Reading a minibinder interface with a DUF86 protein

The target is a DUF86 domain-containing protein from Bacteroidota, and the sequence used may be a single domain of it.

Target sequence: MNAETNKYLFDIQASIDTIISHLDGVTDLQHYKKDAKTIDAVERRLAIIGEALWKADKINNTLPITNKIKIIGLRHILVHDYDLIDDEAIWTICKKYLPVLKTEVMDILSKQ

Its site is built from helices and their connecting loops. The starting design is a three-helix minibinder of 63 residues.

Starting design: QYSEEEKSANMKEFVAVMDENEAEEKAVFASGDKEKKKAFYDEMREKLPPPFRNVLAALKADL

Co-folded model of the target and the binder:
């Protein structure tokens, strides 16, 4: 595995763990939607994840990662099309898709 | 300019369309075939609401 690809995969893993930490104690969607500080922190981390995944995919376009378009596309929206952002969709991505991504990244890194 | 209801509907549709096509996305990306990726991006653009068509166009251009 290319060392630069591994760097981006570690950045993704660390950023997911940071989001999990930010959401610790955020018990449901309604509490999340009222927590502007957490929303901003989560969105920043999602943009980092999307950029790192885009860069890793450019180096190795066969990485066994699902939902690439959701994750990379979300970064594009967060940076360029902020008006499209829906807090419930962000919450769903964090709760449903980030655990899958974390598992996939950990599996890739374990096979080094 | 999008209302909160429009944002919710558009993002829900984006997620739903990508979920419905997850198996094809996985197979296409695992192939490493740029032409298959381009075709898949074109297919997704046809299924998505207009605001997301430019997003997919940008991702396709970056292949």
């Amino acid at each position: 595995m290319n060392a630069e690809t591994n760097k981006y995969l570690f950045d993704i893993q660390a950023s997911i763990d940071t989001i999990i930490s930010h959401l610790d104690g955020v018990t449901d969607l309604q509490h999340y939607k009222k927590d502007a500080k957490t929303i901003d922190a989560v969105e920043r981390r999602l943009a980092i994840i999307g950029e790192a995944l885009w860069k890793a995919d450019k180096i190795n376009n066969t990485l066994p990662i699902t939902n690439k378009i959701k994750i990379i596309g979300l970064r594009h929206i967060l940076v360029h099309d902020y008006d499209l952002i829906d807090d419930e969709a962000i919450w769903t991505i964090c709760k449903k898709y980030l655990p899958v991504l974390k598992t996939e990244v950990m599996d890739i890194l374990s096979k080094q | 300019q999008y209302s909160e209801e429009e944002k919710s509907a558009n993002m829900k549709e984006f997620v739903a369309v990508m979920d419905e096509n997850e198996a094809e996305e996985k197979a296409v990306f695992a192939s490493g075939d740029k032409e298959k990726k381009k075709a898949f991006y074109d297919e997704m653009r046809e299924k998505l609401p207009p605001p997301f068509r430019n997003v997919l166009a940008a991702l396709k251009a970056d292949l």

The site mixes hydrophobic residues (Ile69, Ile77, Leu84) with charged and polar ones (Lys70, Asp86, Tyr97). Every structure and outcome here is a model's prediction, and none comes from experiment. Each round mutates the reference, the best design so far. Mutated residues always belong to the binder, and the partners they touch to the target.

Round 1. Problem: Asp19, in helix 1, forms a salt bridge with the target's Lys70, and both hydrogen-bonds to and packs against Tyr97. Is D19E likely to gain or lose affinity? Solution: It is predicted to lose a great deal. Glu19 keeps the hydrogen bond, but loses the Tyr97 packing and pairs with Lys96 instead of Lys70. The extra methylene probably carries the charge past its best position.

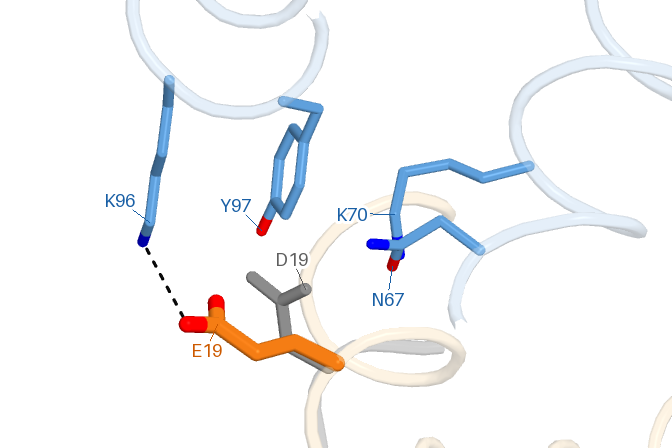
D19E near the target's Lys70, Lys96 and Tyr97, with the old side chain gray, the new one orange and target residues blue. In every panel, a dashed line is a polar contact in that particular model; only those that persist from model to model count as bonds in the text.

Round 2. Problem: Suppose we can afford only variants that improve predicted binding. Does D19H, replacing that same partner of Lys70 and Tyr97, qualify? Solution: It doesn't; predicted binding falls sharply, and the model cannot place the binder reliably. A bulkier, mostly neutral ring is presumably a poor substitute for a carboxylate beside lysine.

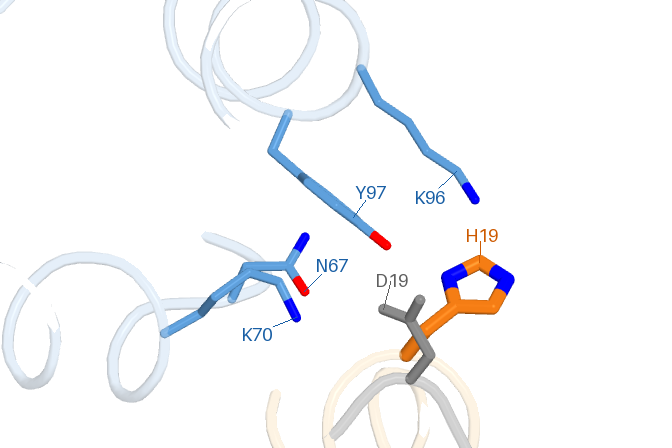
D19H near the target's Lys70, Lys96 and Tyr97.

Round 3. Problem: Glu25, in helix 1, hydrogen-bonds to the target's backbone at Lys68 and Ile69 and packs against Ile69. Will the target be bound less tightly after E25D? Solution: Yes, far less tightly in the prediction. Asp25 touches Asn67 and Ile69 but makes neither hydrogen bond, and new packing elsewhere does not compensate. The charge is unchanged, so the likely fault is insufficient reach.

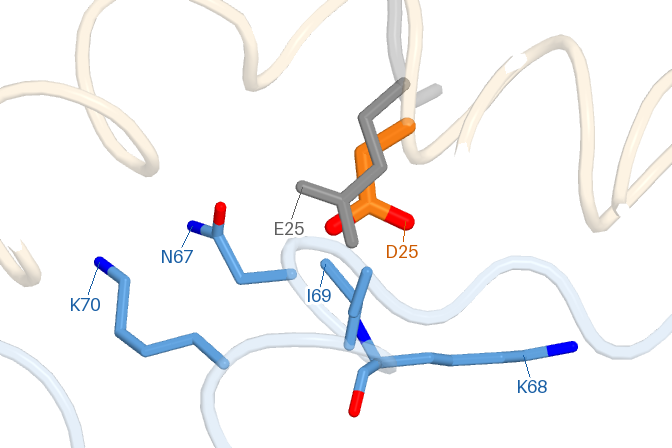
E25D beside the target's Asn67, Lys68 and Ile69.

Round 4. Problem: Which direction does binding move with E25R, which replaces the same backbone-binding glutamate? Solution: Steeply downward, the model predicts, and no dependable pose emerges. Arginine cannot accept hydrogen bonds from backbone amides, and its positive charge may be unwelcome near the target's Lys68 and Lys70.

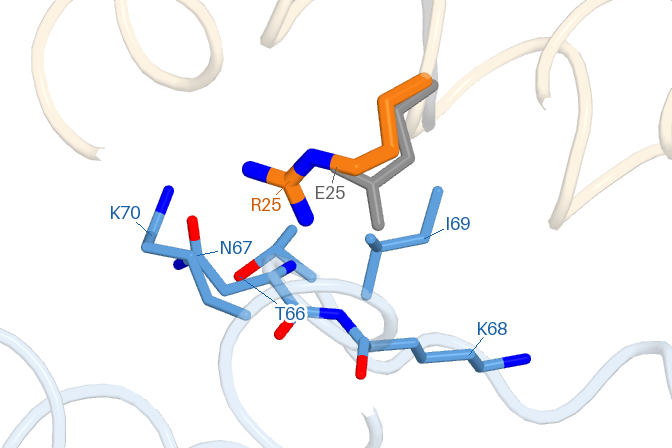
E25R laid onto the earlier design's pose, near the target's Lys68, Ile69 and Lys70.

Round 5. Problem: Glu22, in helix 1, only grazes the target's Thr66 and Asn67. Would E22D bind any differently from the reference? Solution: No, predicted binding is essentially the same, and the reference stands. Asp22 gains a salt bridge with Lys70, which may add little because that lysine already has the binder's Asp19 as a partner.

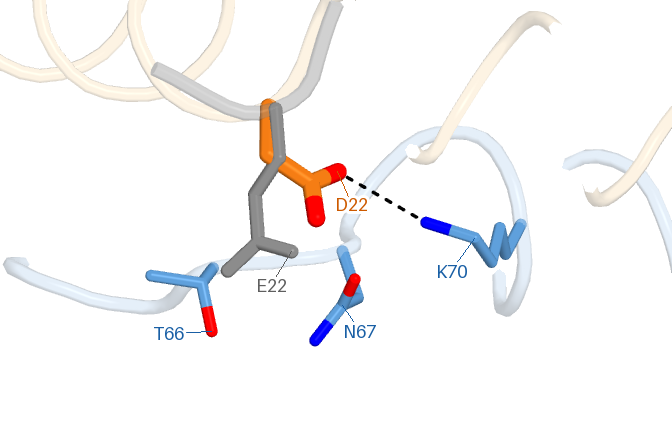
E22D near the target's Thr66, Asn67 and Lys70.

Round 6. Problem: Lys7, in helix 1, lightly brushes the target's loop region from Asp83 to Asp86. Should K7L gain or lose affinity? Solution: It is expected to lose heavily. Leu7 packs against Asp83 and Leu84, while the binder's Tyr2 loses Asp83. A positive charge plausibly suits this acidic stretch even without a steady salt bridge.

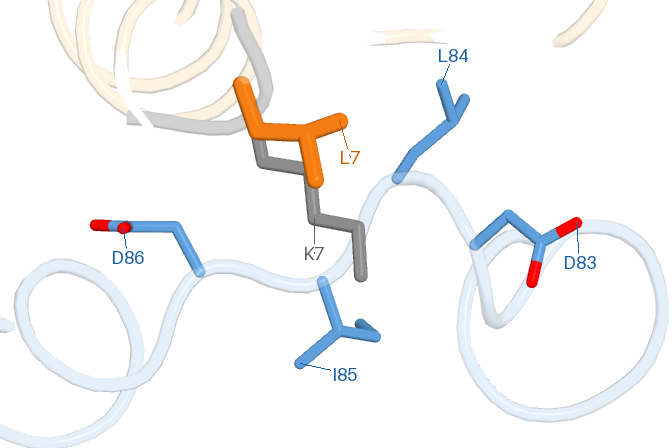
K7L beside the target's Asp83, Leu84, Ile85 and Asp86.

Round 7. Problem: In helix 1, Met11 packs against the target's Asp86 and Ala89, and Phe14 against Lys70; Leu59, in helix 3, grazes Ile69, Ile72 and Gly73. On a budget for improvements only, does M11F/F14I/L59Y qualify? Solution: It doesn't; predicted binding drops far, with no trustworthy pose. Reshaping three hydrophobic side chains may spoil the fit, but we cannot single one out.

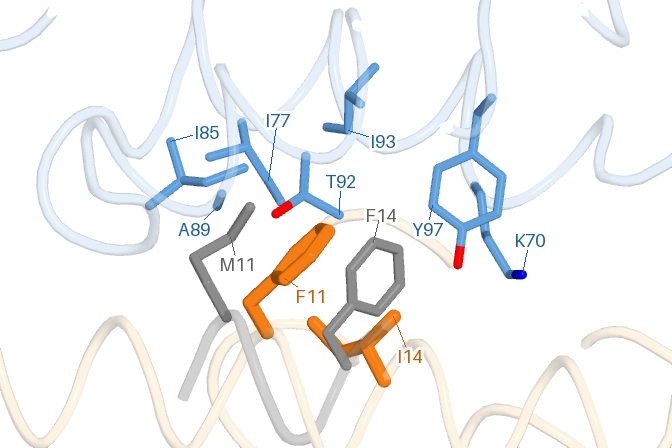
M11F and F14I near the target's Lys70, Ile77, Ile85 and Ala89.

Round 8. Problem: Asp33 sits in a binder loop and has no lasting contact with the target. Will the target be held less tightly after D33S? Solution: No, it is predicted to be held more tightly, and this variant becomes the reference. Ser33 makes no steady contact either, so the contacts do not explain the gain.

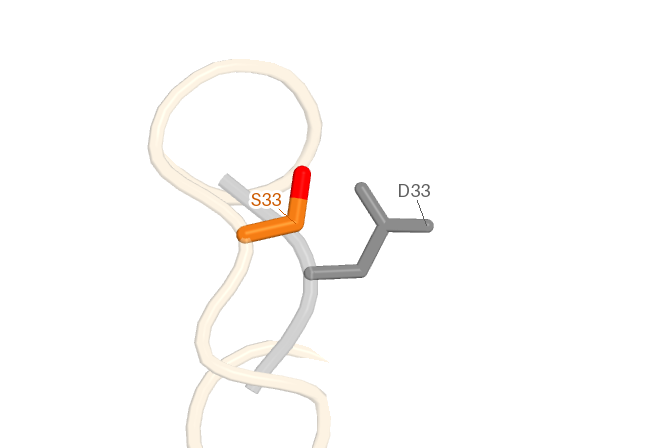
D33S, with no target residue close enough to be drawn.

Round 9. Problem: Phe52, in helix 3, packs against the target's Ile77 and Leu84. Which way does binding move with F52M? Solution: Upward in the prediction, so Met52 joins Ser33 in the reference. Methionine only skims those two residues, but the binder's Phe14 gains packing against Ile69, Val55 against Gly73 and Ala58 against His76, while Asp19 loses its Tyr97 packing. A slimmer, flexible side chain may let neighboring residues settle closer.

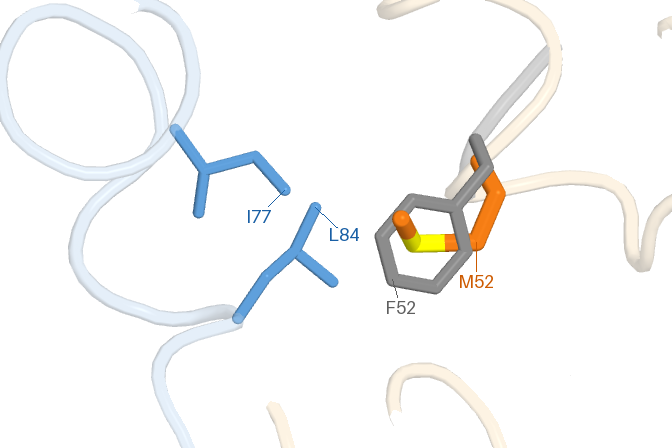
F52M beside the target's Ile77 and Leu84.

Round 10. Problem: Phe29, in helix 1, rests against the target's Asp57, Lys68 and Ile69. Would F29W change how the binder holds the target? Solution: Yes, modelled binding is weaker. Trp29 hydrogen-bonds to Asp57 and still packs against Lys68 and Ile69, but the binder's Phe14 loses Ile69. The larger ring may disturb the packing there by more than its new bond is worth.

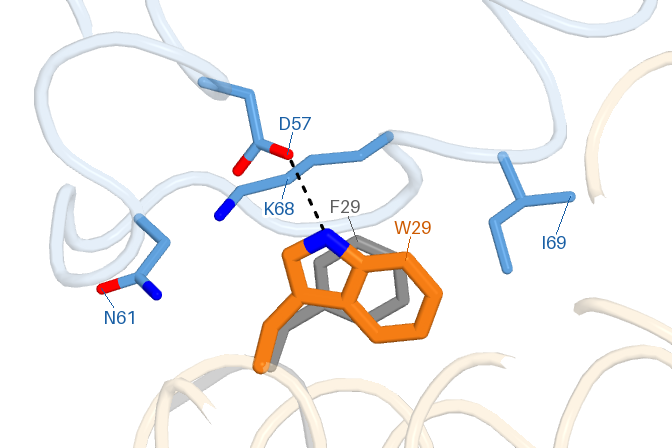
F29W near the target's Asp57, Lys68 and Ile69.

Round 11. Problem: In helix 1, Ser8 grazes the target's Asp86, Val15 packs against Tyr97, and Glu22 brushes Thr66 and Asn67. Is S8H/V15L/E22G likely to gain or lose affinity? Solution: It is predicted to gain, and all three mutations enter the reference. His8 hydrogen-bonds to Asp86 and packs against it and Glu88. Leu15 reaches Lys70, Ala89, Thr92 and Ile93, while Gly22 has no steady contact. The binder's Asp19 adds a salt bridge to Lys96 and regains its Tyr97 packing. Fuller coverage of the surface probably helps, though the credit cannot be divided.

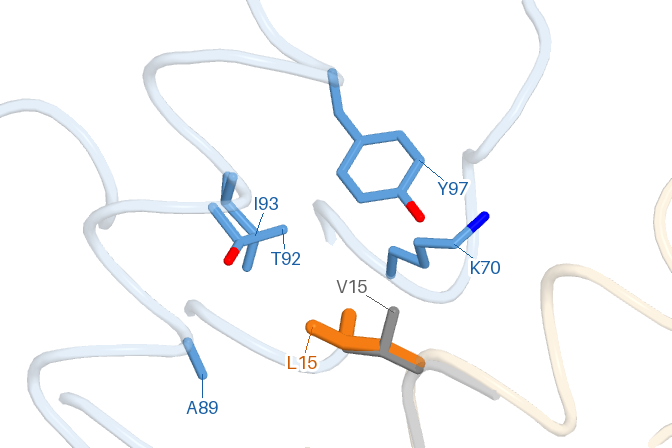
V15L among the target's Lys70, Ala89, Thr92, Ile93 and Tyr97.

Round 12. Problem: Asp19 now pairs with the target's Lys70 and Lys96, besides bonding to and packing against Tyr97. If we pay only for better binding, does D19M qualify? Solution: It doesn't; computed binding falls a long way. Met19 packs against Lys70 and Tyr97, but both salt bridges and the hydrogen bond vanish. Together with glutamate and histidine, this suggests that the position needs both negative charge and short length.

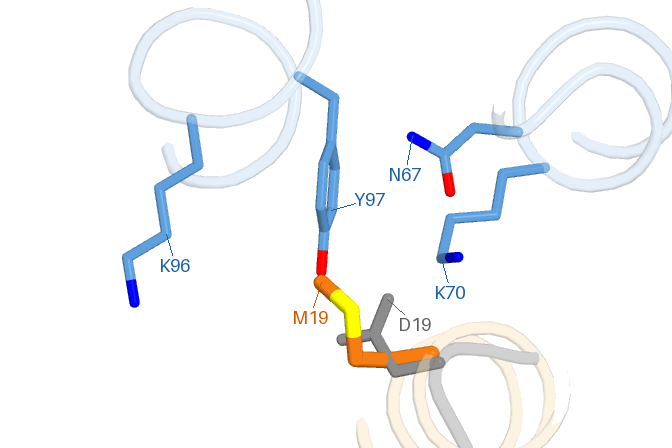
D19M near the target's Lys70, Lys96 and Tyr97.

Round 13. Problem: Tyr2, in the opening loop, packs against the target's Asp83 and Leu84; Glu25 bonds to the Lys68 and Ile69 backbone; the terminal Leu63 has no steady partner. Will Y2N/E25Y/L63I bind less tightly? Solution: Yes, less tightly according to the model. Neither Asn2 nor Ile63 holds a contact. Tyr25 hydrogen-bonds to Asp57 and packs against Lys68 and Ile69, but loses the backbone bonds, and the binder's Phe14 shifts from Ile69 toward Gly73, Leu74 and Ile77. The losses at positions 2 and 25 could both contribute.

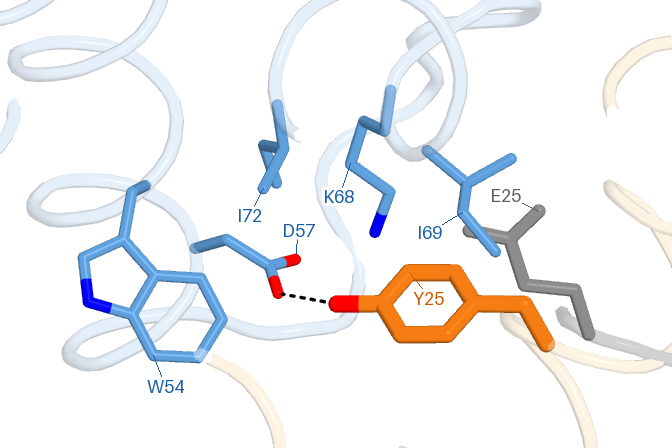
E25Y near the target's Asp57, Lys68 and Ile69, with the old binder laid onto the new pose.

Round 14. Problem: Gln1, at the binder's tip, makes only glancing contact with the target's Asp83. Where does binding go with Q1H? Solution: Nowhere; the prediction stays about flat, and we keep Gln1. His1 touches Asp83 just as lightly, so this end position probably contributes little.

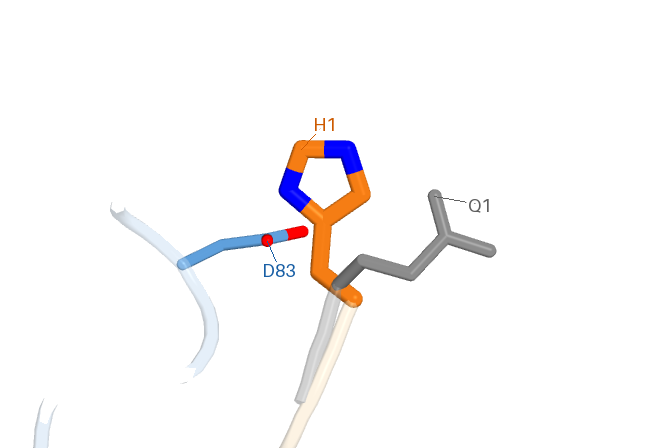
Q1H near the target's Asp83.

Round 15. Problem: Asp62, in helix 3, packs against the target's Trp54 and makes a backbone hydrogen bond to Lys58. Would D62E bind any differently from the reference? Solution: No, it is predicted to bind much the same, and Asp62 stays. Glu62 retains the Trp54 packing without the hydrogen bond, suggesting that this bond is dispensable.

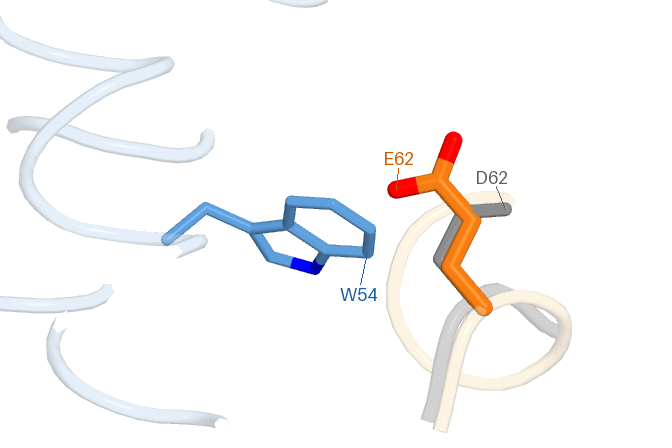
D62E beside the target's Trp54.

Round 16. Problem: Asn10, in helix 1, skims the target's Leu84; Pro51, in helix 3, packs against it; Glu25 holds the Lys68 and Ile69 backbone. Do we expect N10V/E25F/P51V to gain or lose affinity? Solution: The predicted loss is large, and the pose is uncertain. Phenylalanine cannot make glutamate's hydrogen bonds, a plausible cause, although either valine may also do harm.

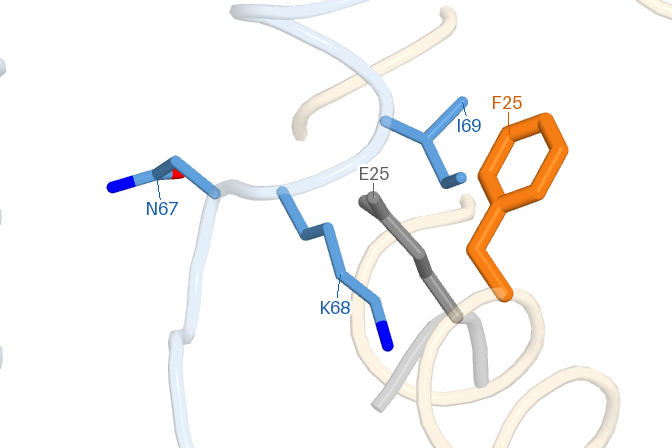
E25F near the target's Asn67, Lys68 and Ile69.

Round 17. Problem: Lys7 now packs against the target's Leu84, Ile85 and Asp86; Tyr41, in helix 2, against Ile69; Leu63 against nothing steadily. Does K7Y/Y41K/L63A earn a place in our budget for improvements? Solution: It doesn't; predicted binding is far weaker, with no reliable placement. Removing a positive charge near the acidic loop and adding one beside hydrophobic Ile69 are both suspects.

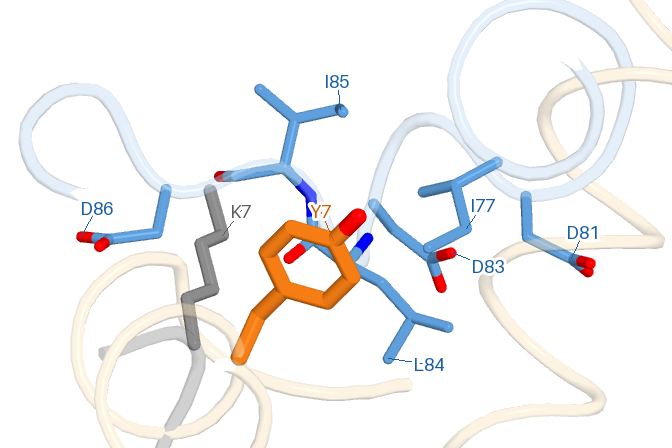
K7Y laid onto the earlier design's pose, near the target's Asp83, Leu84, Ile85 and Asp86.

Round 18. Problem: Lys7 lies along that same loop, Leu15 packs against the target's Lys70, Ala89, Thr92 and Ile93, and Leu56, in helix 3, grazes Ile69. Will K7Y/L15W/L56W loosen the binder's hold? Solution: Yes, greatly in the prediction, and the model settles on no convincing pose. Three large rings may overcrowd the interface, and the charge at position 7 is gone too, so the cause remains open.

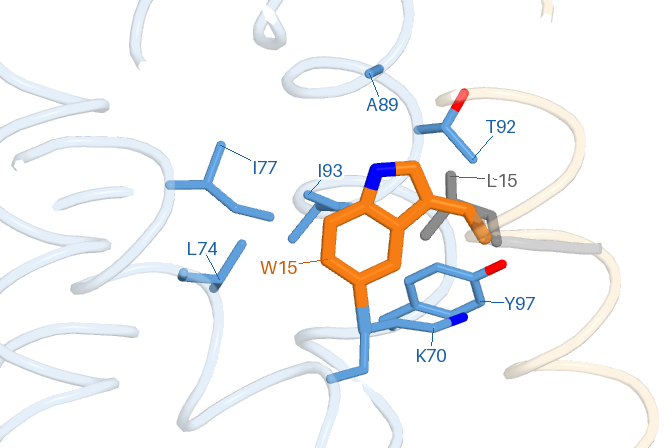
L15W near the target's Lys70, Ala89, Thr92 and Ile93.

Round 19. Problem: Glu25 both bonds to the target's backbone and packs against Ile69. Which direction does binding move with E25L? Solution: Far downward, as modelled. Leu25 keeps the Ile69 packing but no hydrogen bonds, and the binder's Phe14 trades Ile69 and Lys70 for Gly73 and Ile77. Every replacement tried here fits the inference that glutamate's backbone bonds help fix the binder in place.

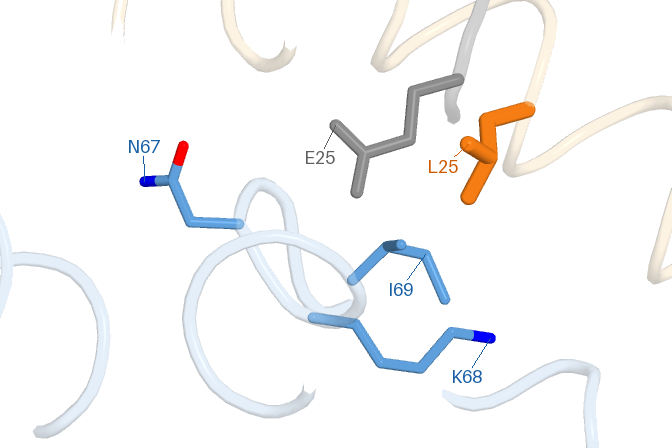
E25L beside the target's Asn67, Lys68 and Ile69.

The best design overall is the reference from round 11, carrying S8H/V15L/E22G/D33S/F52M. It is predicted to bind far better than the starting design, with a confidently modelled interface.

Final design: QYSEEEKHANMKEFLAVMDENGAEEKAVFASGSKEKKKAFYDEMREKLPPPMRNVLAALKADL

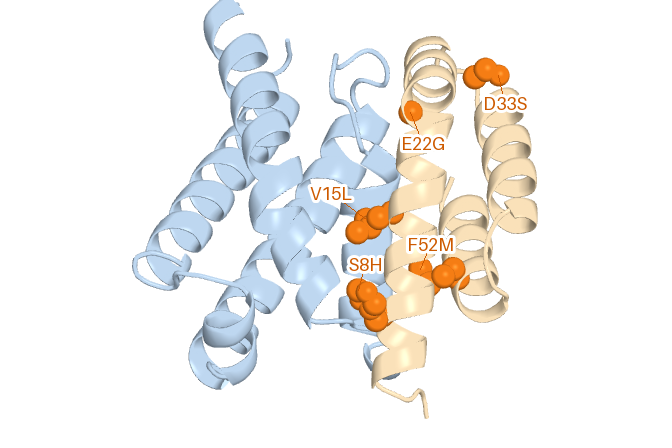
The final complex, with the target pale blue, the binder pale orange and the side chains that differ from the start as orange spheres.

What, then, does this target want? The predictions favor two precisely sized acids on the binder: Asp19 for the target's Lys70, Lys96 and Tyr97, and Glu25 for the backbone at Lys68 and Ile69. They also favor Lys7 beside the target's acidic loop.

Around these sits hydrophobic packing. The binder's Phe14, Met18, Phe29, Phe40 and Tyr41 surround the target's Ile69, while Met11 and Val55 cover Ile77, though most were not tested alone. Flexible methionine is preferred to phenylalanine at position 52. His8 facing Asp86 and Leu15 facing Ala89, Thr92 and Ile93 are favored as a set with Gly22, and Ser33 is favored for reasons the contacts do not reveal. Positions 1 and 62 tolerate the changes tried.

The predictions argue against altering the length or charge of either key acid, replacing Lys7 with a hydrophobic residue, or enlarging Phe29 to tryptophan. Combinations that introduce several large rings also fare poorly, and a new hydrogen bond or salt bridge does not by itself ensure better predicted binding.